# Reading a minibinder's interface with a Comamonas dehydrogenase

The target was a dehydrogenase from Comamonas.

Target sequence: MAEPIKHSGSDIEFQADPSLLLAPFDIYDREESLGQELAAYDPNEPQQLLQLLDRYFFPCCEQASWSTAHKVMLTQSLQAALQSLQYDFAAPLEDNHDDCFYLPATWQIQAPRQFFLNAYSILLKRWAAEFAAAGFSPMPAENLRHLA

Starting binder sequence: SLKELLKELEKLVKKYNKKLDKIEDEDSEEYKKLFEEFEKEVEKILKKHKAAELLAFMEKPFKEHIFKKVGVSEDNGFKFLRVIKKKIKQLRDQ

Predicted complex (target, then binder):
């Protein structure tokens, strides 16, 4: 059981799951601004996914004042999902009308697990120094490739 | 601060949930005017706290923390969430 931490500057418990990677890509009521920008990217291409995370995800983490502990919790949640035979990687990618969550209509994510594995690899590289300083040694992405 | 922002939004949601629950006809002008008031008050709070960046990952917390704590019905909760998300995204597009 992960130790509870809070969203920075609040009393609200931070709960991490793989869907947090997608929060910055929600185009609900921004179809003509953000949606137009995101439509230019193919998230199936690892280099373009890197550009998406660099431009839209990592800046949001900084704006939300994520600590190393927040980043570790997300990374651990993603690793656990990638190790699970039961986790449904397509579910976080689906439109959710109750939460007003929508990804760009042009995004056709062909292999949901591979998408999250690619994202996981990018997180490990981006946060490598911070994780090393904290003594956190996440499972290498190569080791997770074999579990699908 | 995010704490002050969330406290103000909680108070606002509680106030308007109570007012809306007294109105039986959701197509009435009274109901429509209350949502117009709610929308204006949300905008004031979000601008006061420069909230667009503070709320990047907060959509789930609105449901689990604020709406459940206040006892908001699913129907009212959906409508409040849509207004709040709309205003956050409008501020981000500025």
């Amino acid at each position: 059981m992960a130790e509870p931490i809070k969203h920075s500057g609040s009393d609200i418990e931070f709960q991490a799951d793989p869907s947090l990677l997608l929060a910055p890509f929600d185009i609900y009521d921004r179809e003509e601004s953000l949606g137009q920008e995101l439509a230019a990217y193919d998230p199936n291409e690892p280099q373009q996914l890197l550009q998406l995370l660099d431009r839209y995800f990592f800046p949001c983490c900084e704006q939300a004042s994520w600590s190393t502990a927040h980043k570790v919790m997300l990374t651990q949640s993603l690793q656990a999902a990638l190790q699970s035979l039961q986790y449904d990687f397509a579910a976080p990618l689906e439109d959710n009308h109750d939460d007003c969550f929508y990804l760009p209509a042009t995004w056709q994510i062909q292999a949901p697990r591979q998408f999250f594995l690619n994202a996981y690899s990018i997180l490990l590289k981006r946060w490598a120094a911070e994780f090393a300083a904290a003594g956190f040694s996440p499972m290498p992405a190569e080791n997770l490739r074999h579990l699908a | 601060s995010l704490k002050e922002l969330l406290k103000e939004l909680e108070k606002l949601v509680k106030k308007y949930n109570k007012k809306l629950d007294k109105i039986e006809d959701e197509d009435s002008e009274e109901y429509k005017k209350l949502f117009e008031e709610f929308e204006k008050e949300v905008e004031k709070i979000l601008k006061k706290h420069k909230a667009a960046e503070l709320l990047a990952f907060m959509e789930k917390p609105f449901k689990e923390h604020i709406f459940k704590k206040v006892g908001v019905s699913e129907d009212n909760g959906f409508k409040f969430l849509r207004v709040i998300k709309k205003k956050i995204k409008q501020l981000r597009d500025q």

Every structure and outcome here came from a structure prediction model, and none was measured experimentally.

## 1. Leucine in place of Phe57 and Lys60

In the starting design, the first reference, Phe57 of helix 3 nestled among the target's Leu20, Ala23, Pro24, Cys60, Cys61, Ala64, Trp66 and its own Phe57. Binder Lys60 had no steady partner. With leucine replacing both, the variant ranked worse, and the model could not place it reliably. Leucine may fill that hydrophobic pocket less well, though either mutation could be responsible.

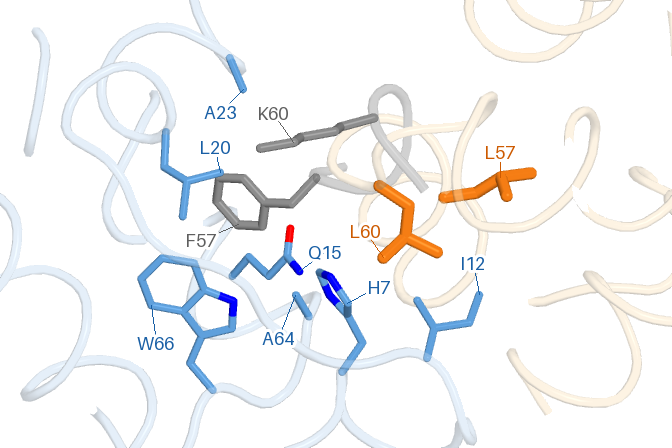
Leucines at binder positions 57 and 60, overlaid on the reference pose near target Leu20 and Trp66, with old side chains gray, new ones orange and target residues blue. Each close-up shows one of several predicted models, with close polar atoms joined by dashes; the discussion ignores those that don't recur across predictions.

## 2. Proline in place of Leu6, alanine in place of Asp93

Leu6 in helix 1 touched target Ile12, while Asp93 in helix 4 formed a salt bridge with target Arg30 and a hydrogen bond with target Ser33. The pair of mutations was predicted to be deleterious, and no dependable arrangement emerged. Proline tends to break helices and alanine cannot make those polar bonds, so both are plausible causes.

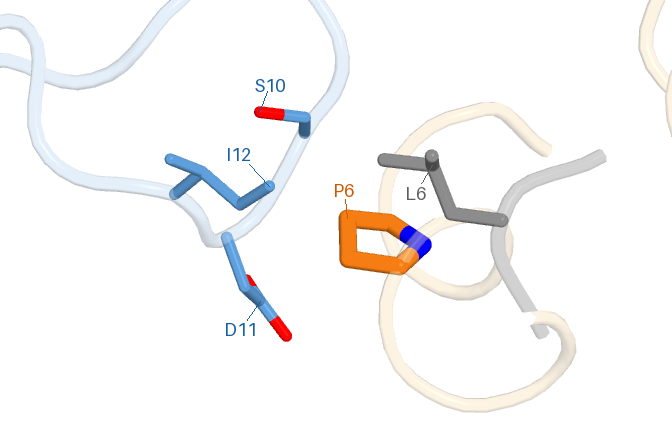
Proline in place of Leu6, beside target Ser10, Asp11 and Ile12.

## 3. Histidine in place of Lys3

Lys3 in helix 1 paired with target Asp11, touched target Ser10 and shared a backbone hydrogen bond with target Gly9. Histidine was predicted to be neutral and was not kept. Only the backbone bond survived, suggesting that the lysine side chain contributed little.

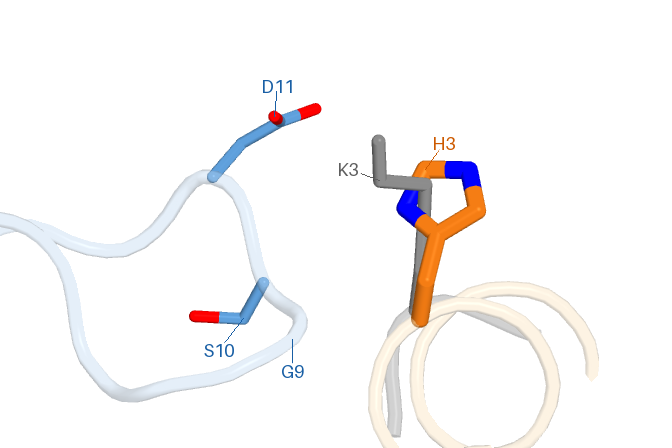
Histidine in place of Lys3, with target Gly9, Ser10 and Asp11.

## 4. Leucine in place of Phe57, asparagine in place of Glu64

Binder Phe57 occupied the hydrophobic pocket, whereas Glu64, also in helix 3, only grazed target Gln15. This variant was less likely to bind, by the model, and its position was uncertain. It shared Leu57 with variant 1, which points toward the lost aromatic ring without isolating it.

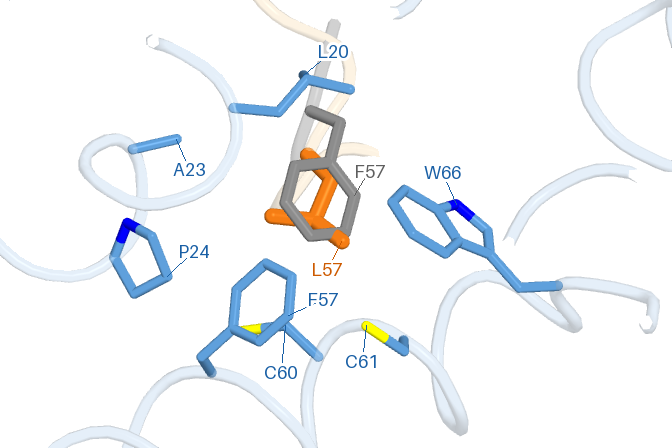
Leucine in place of binder Phe57, among target residues including Leu20, Cys60 and Trp66.

## 5. Tryptophan in place of Lys85, glutamate in place of Asp93

In helix 4, Lys85 formed a salt bridge with target Asp26 and hydrogen bonds to the backbone of target Asp99 and Cys100. Asp93 held target Arg30 and Ser33. The variant ranked about the same, so the reference stayed.

Glu93 preserved the aspartate's contacts, as another carboxylate might. Trp85 found no steady partner, and binder Phe78 lost touch with target Asp98. Lys85's bonds may have been dispensable, unless glutamate offset their loss.

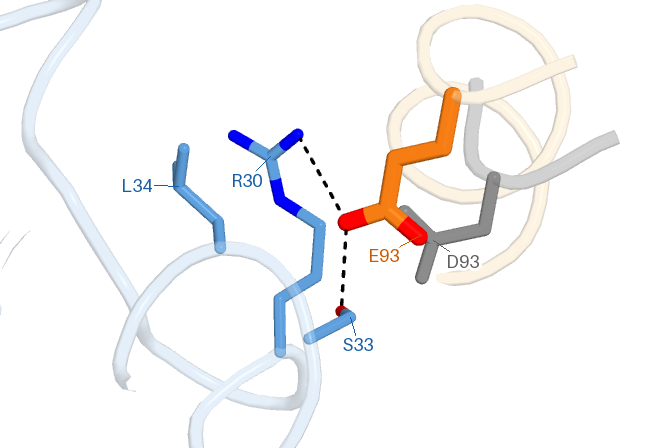
Glutamate in place of Asp93, near target Arg30, Ser33 and Leu34.

## 6. Isoleucine in place of Leu2, aspartate in place of Phe57

Leu2 in helix 1 rested against target Gly9 and Ser10, and binder Phe57 sat in its pocket. Predicted binding was weaker with both replaced, and the model settled on no clear complex. The cost of burying a charge among nonpolar residues is the likelier explanation, although isoleucine may have contributed.

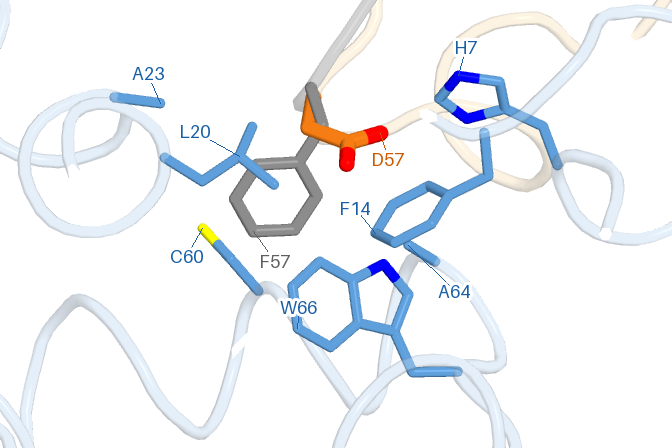
Aspartate in place of binder Phe57, near target Leu20, Ala64 and Trp66.

## 7. Glutamate in place of Leu2

Here Leu2, lying against the target's Gly9 and Ser10 loop, changed alone. The variant was predicted to bind more weakly and could not be positioned with confidence. That loop may favor a nonpolar neighbor over a charged one that prefers water.

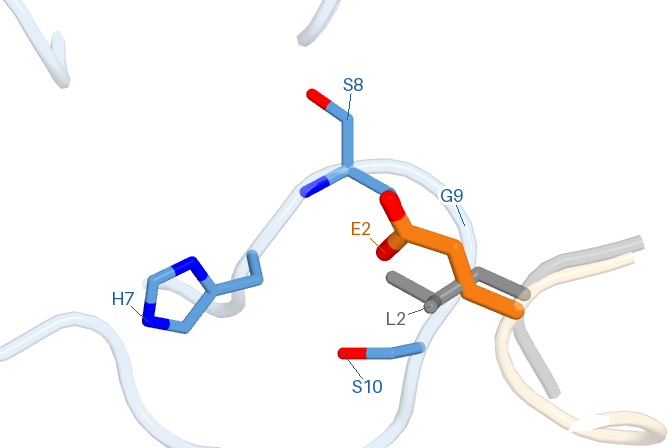
Glutamate in place of Leu2, alongside target His7 through Ser10.

## 8. Threonine in place of Lys60

Binder Lys60 made no persistent contact with the target. Threonine ranked worse, leaving the binder's placement unresolved. The contacts do not explain this. Perhaps the lysine's charge helped at a distance, or its side chain supported helix 3.

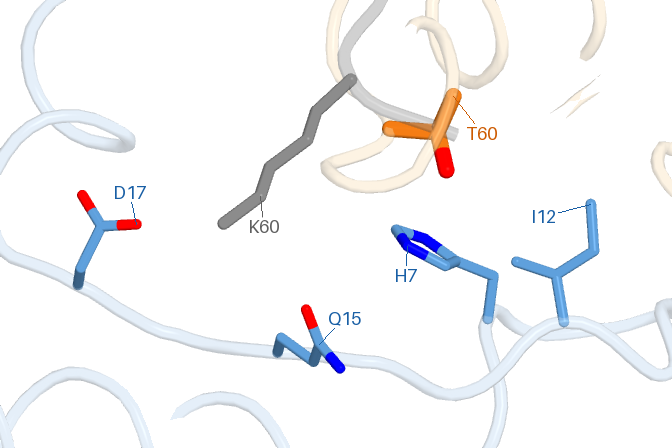
Threonine in place of Lys60, overlaid on the reference pose with target His7, Ile12, Gln15 and Asp17.

## 9. Aspartate in place of Arg82

Arg82 in helix 4 hydrogen-bonded to target Tyr28 and leaned on target Cys100. Reversing its charge left predicted binding essentially unchanged, and the mutation was not retained. Asp82 still bonded to Tyr28, although the Cys100 contact disappeared, as did that between binder Phe78 and target Asp98. A positive charge seemed unnecessary here.

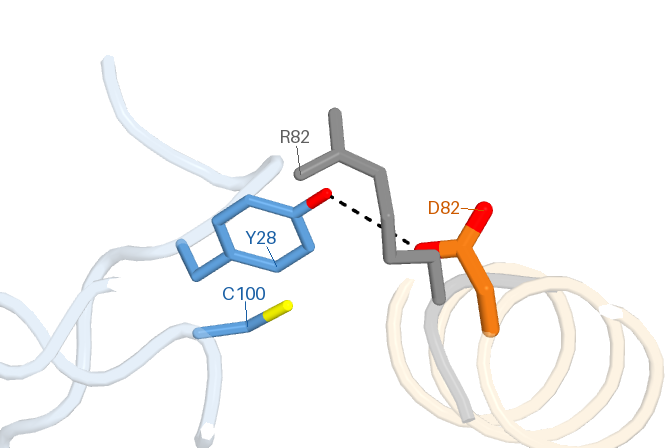
Aspartate in place of Arg82, with target Tyr28 and Cys100.

## 10. Proline in place of Ala56

Ala56, at the beginning of helix 3, touched target Cys60. With proline, the binder was predicted to bind more tightly and became the reference.

Pro56 reached target Ala23 and Pro24 as well as Cys60. Binder Leu55 gained contact with target Gln63 and Ala64, and binder Leu81 with target Cys100. Proline is often comfortable at the start of a helix, and its rigid ring probably added nonpolar contact at the pocket's rim.

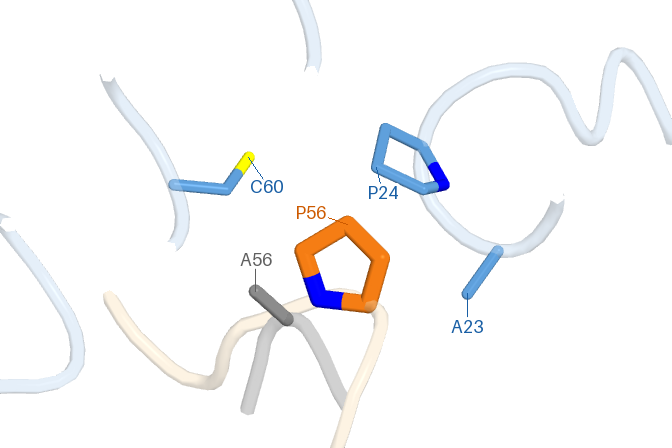
Proline in place of Ala56, beside target Ala23, Pro24 and Cys60.

## 11. Glutamate in place of Lys3, arginine in place of Lys85

In the new reference, Lys3 paired with target Asp11, while Lys85 bonded to target Asp26 and the backbone of Asp99 and Cys100. Together the mutations were predicted to be deleterious, with no trustworthy placement. Glutamate might repel Asp11, or arginine might fit the lysine's site poorly, but the effects could not be separated.

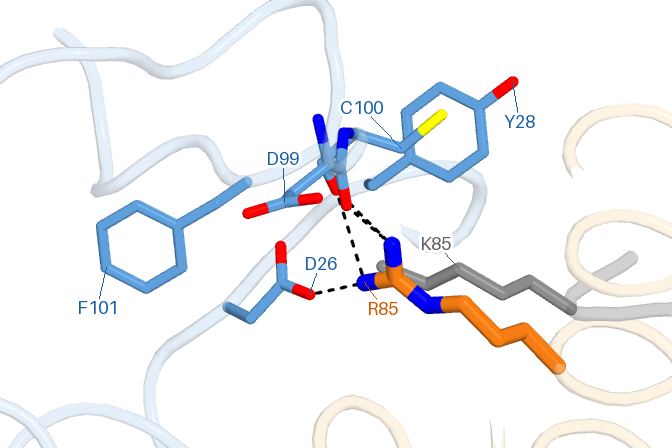
Arginine in place of Lys85, near target Asp26, Asp99 and Cys100.

## 12. Phenylalanine in place of Pro56, methionine in place of Leu81

Pro56 met target Ala23, Pro24 and Cys60, and Leu81 in helix 4 lay against target Asp99 and Cys100. By the model, the variant was less likely to bind, and its orientation was unclear. A bulky phenylalanine may crowd the pocket's rim, though methionine could share the blame.

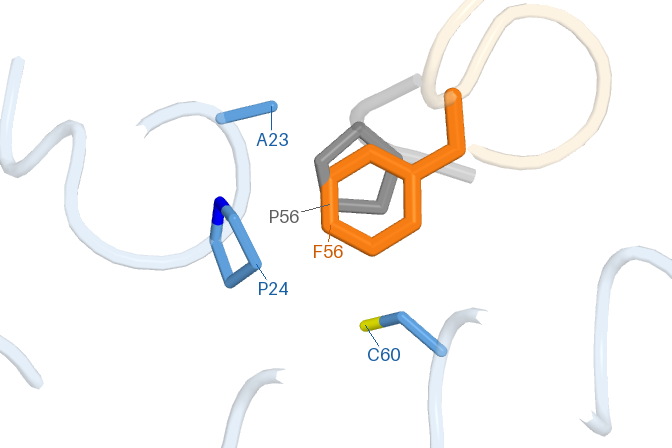
Phenylalanine in place of Pro56, with target Ala23, Pro24 and Cys60.

## 13. Leucine in place of Lys63, lysine in place of Phe78

Lys63 in helix 3 formed a salt bridge with target Asp99 and a hydrogen bond to the backbone of target Asp98. Phe78 in helix 4 touched target His97. The variant ranked far better, and both mutations were carried forward.

Lys78 formed a salt bridge with Asp98, while Leu63 had no lasting target contact. Binder Glu53 gained a backbone hydrogen bond to target Gln63. Binder Pro56 left target Ala23 and took over from Leu55 against target Gln63 and Ala64. Lysine plausibly suited the acidic patch better than phenylalanine, but neither mutation was tested alone.

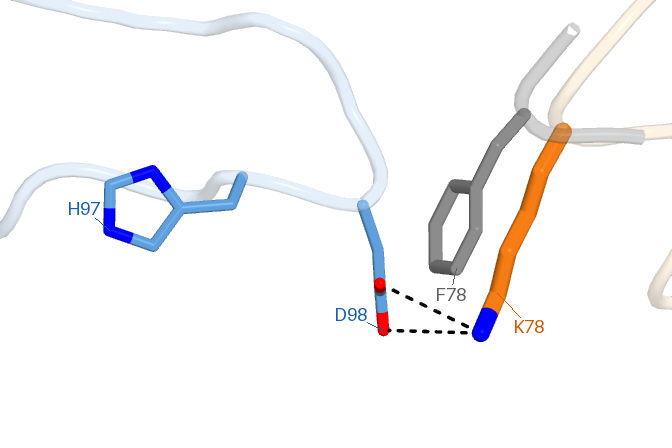
Lysine in place of Phe78, next to target His97 and Asp98.

## 14. Lysine in place of Asp93

Asp93 still bonded to target Arg30 and Ser33. Predicted binding was far weaker with lysine. Lys93 held neither partner, though binder Met58 gained contact with target His7. Losing the salt bridge probably mattered, and a positive charge near arginine may have added repulsion.

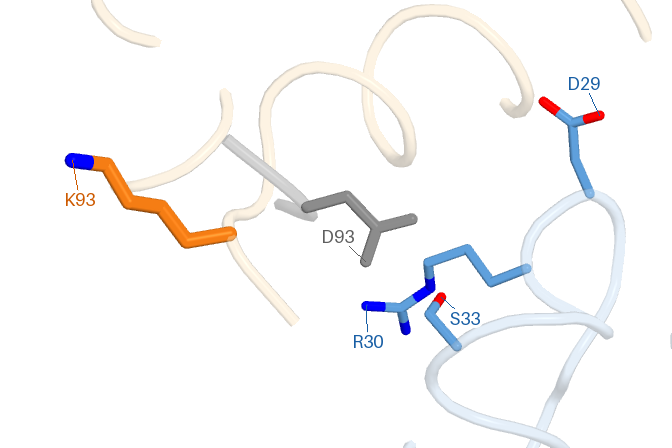
Lysine in place of Asp93, near target Asp29, Arg30 and Ser33.

## 15. Asparagine in place of Asp93

Asparagine offered target Arg30 and Ser33 a side chain shaped like their partner Asp93, but uncharged. It ranked far worse. Asn93 only brushed them, binder Glu53 lost its bond to target Gln63, and the two chains' Phe57 residues separated. Binder Met58 again met target His7. Since glutamate had been tolerated in variant 5, negative charge appeared to be the key property.

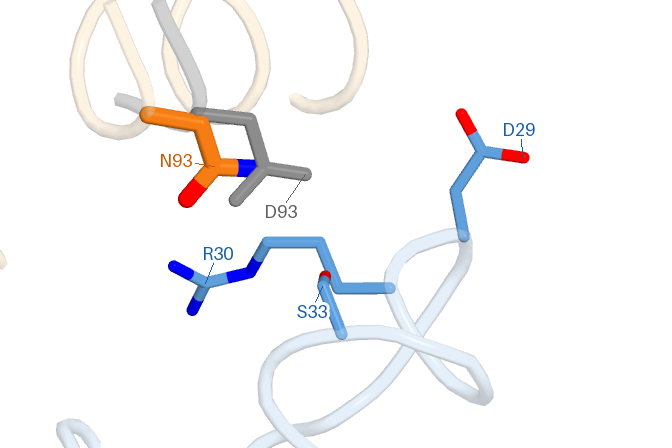
Asparagine in place of Asp93, with target Asp29, Arg30 and Ser33.

## 16. Leucine in place of Arg82, threonine in place of Asp93

In this reference Arg82 touched target Cys100, and Asp93 engaged target Arg30 and Ser33. The variant was predicted to bind much more weakly. Leu82 kept its contact and binder Met58 reached target His7, but Thr93 had no stable partner. Given the single mutations at 93, the missing carboxylate was the likelier cause.

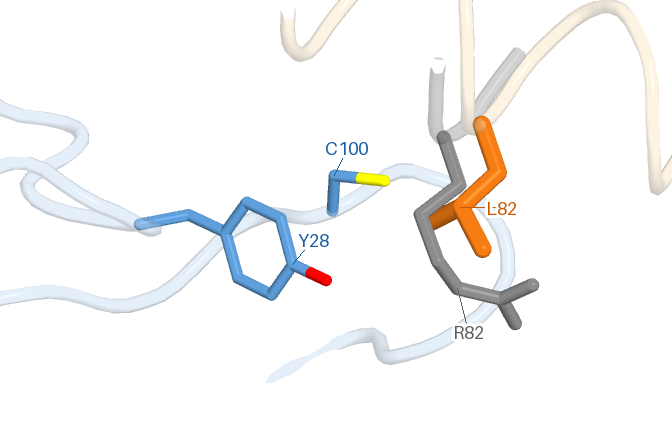
Leucine in place of Arg82, beside target Tyr28 and Cys100.

## 17. Glutamate in place of Lys3, isoleucine in place of Phe62

By now Lys3 only skimmed target Gly9 and Asp11, while Phe62 in helix 3 rested on target His7 and Ile12. The combination was predicted to be beneficial and became the reference.

Glu3 lightly touched Gly9, and Ile62 retained Ile12. Binder Leu55 settled against target Cys60, Gln63 and Ala64 as Pro56 left the latter two, and binder Phe57 lost target Ala23. The smaller isoleucine may have let the binder reseat, though the credit cannot be divided. Glu3 had also appeared in variant 11, so that result may have reflected Arg85 or the different background.

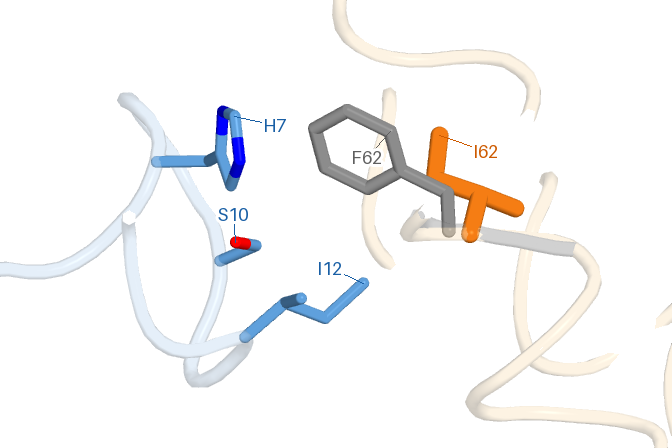
Isoleucine in place of Phe62, near target His7, Ser10 and Ile12.

## 18. Lysine in place of Pro56, leucine in place of His65

Pro56 sat against target Ala23 and Pro24, and His65 in helix 3 against target Ile12. This variant was far less likely to bind, by the model, which found no convincing placement. A long, charged lysine probably suits the nonpolar rim poorly, although losing His65 may also have mattered.

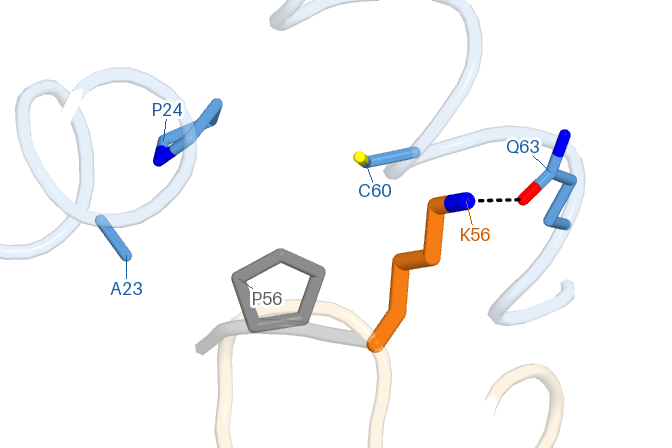
Lysine in place of Pro56, with target Ala23, Pro24, Cys60 and Gln63.

## What this target wants from a binder

Variant 17 was the best overall, carrying Glu3, Pro56, Ile62, Leu63 and Lys78. It ranked far better than the start, and its interface was predicted with confidence.

Final binder sequence: SLEELLKELEKLVKKYNKKLDKIEDEDSEEYKKLFEEFEKEVEKILKKHKAAELLPFMEKPILEHIFKKVGVSEDNGKKFLRVIKKKIKQLRDQ

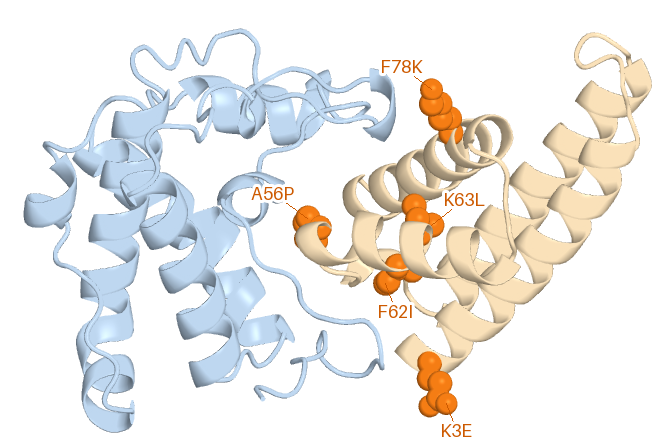
The final complex, with the target pale blue, the binder pale orange and side chains that differ from the start as orange spheres.

The predictions favor a nonpolar anchor on helix 3: binder Phe57 among target Leu20, Cys60, Ala64 and Trp66, with Leu55 and a compact Pro56 at the rim. Binder Leu2, Ile62 and His65 cover the target loop around Gly9 and Ile12.

On helix 4, they favor an acidic residue at 93 facing target Arg30 and Ser33. Lys78 opposite target Asp98 was favored together with Leu63 on helix 3. Binder Lys60, which paired with target Asp99 in the final complex, also looks worth keeping. Binder Lys85 and Lys89 both paired with target Asp26, although position 85, like 82, tolerated a very different side chain.

The predictions argue most directly against removing the negative charge at 93, or placing glutamate at 2 or threonine at 60. Evidence from paired mutations also discourages a smaller or charged residue at 57, a bulky or charged one at 56, and proline within helix 1.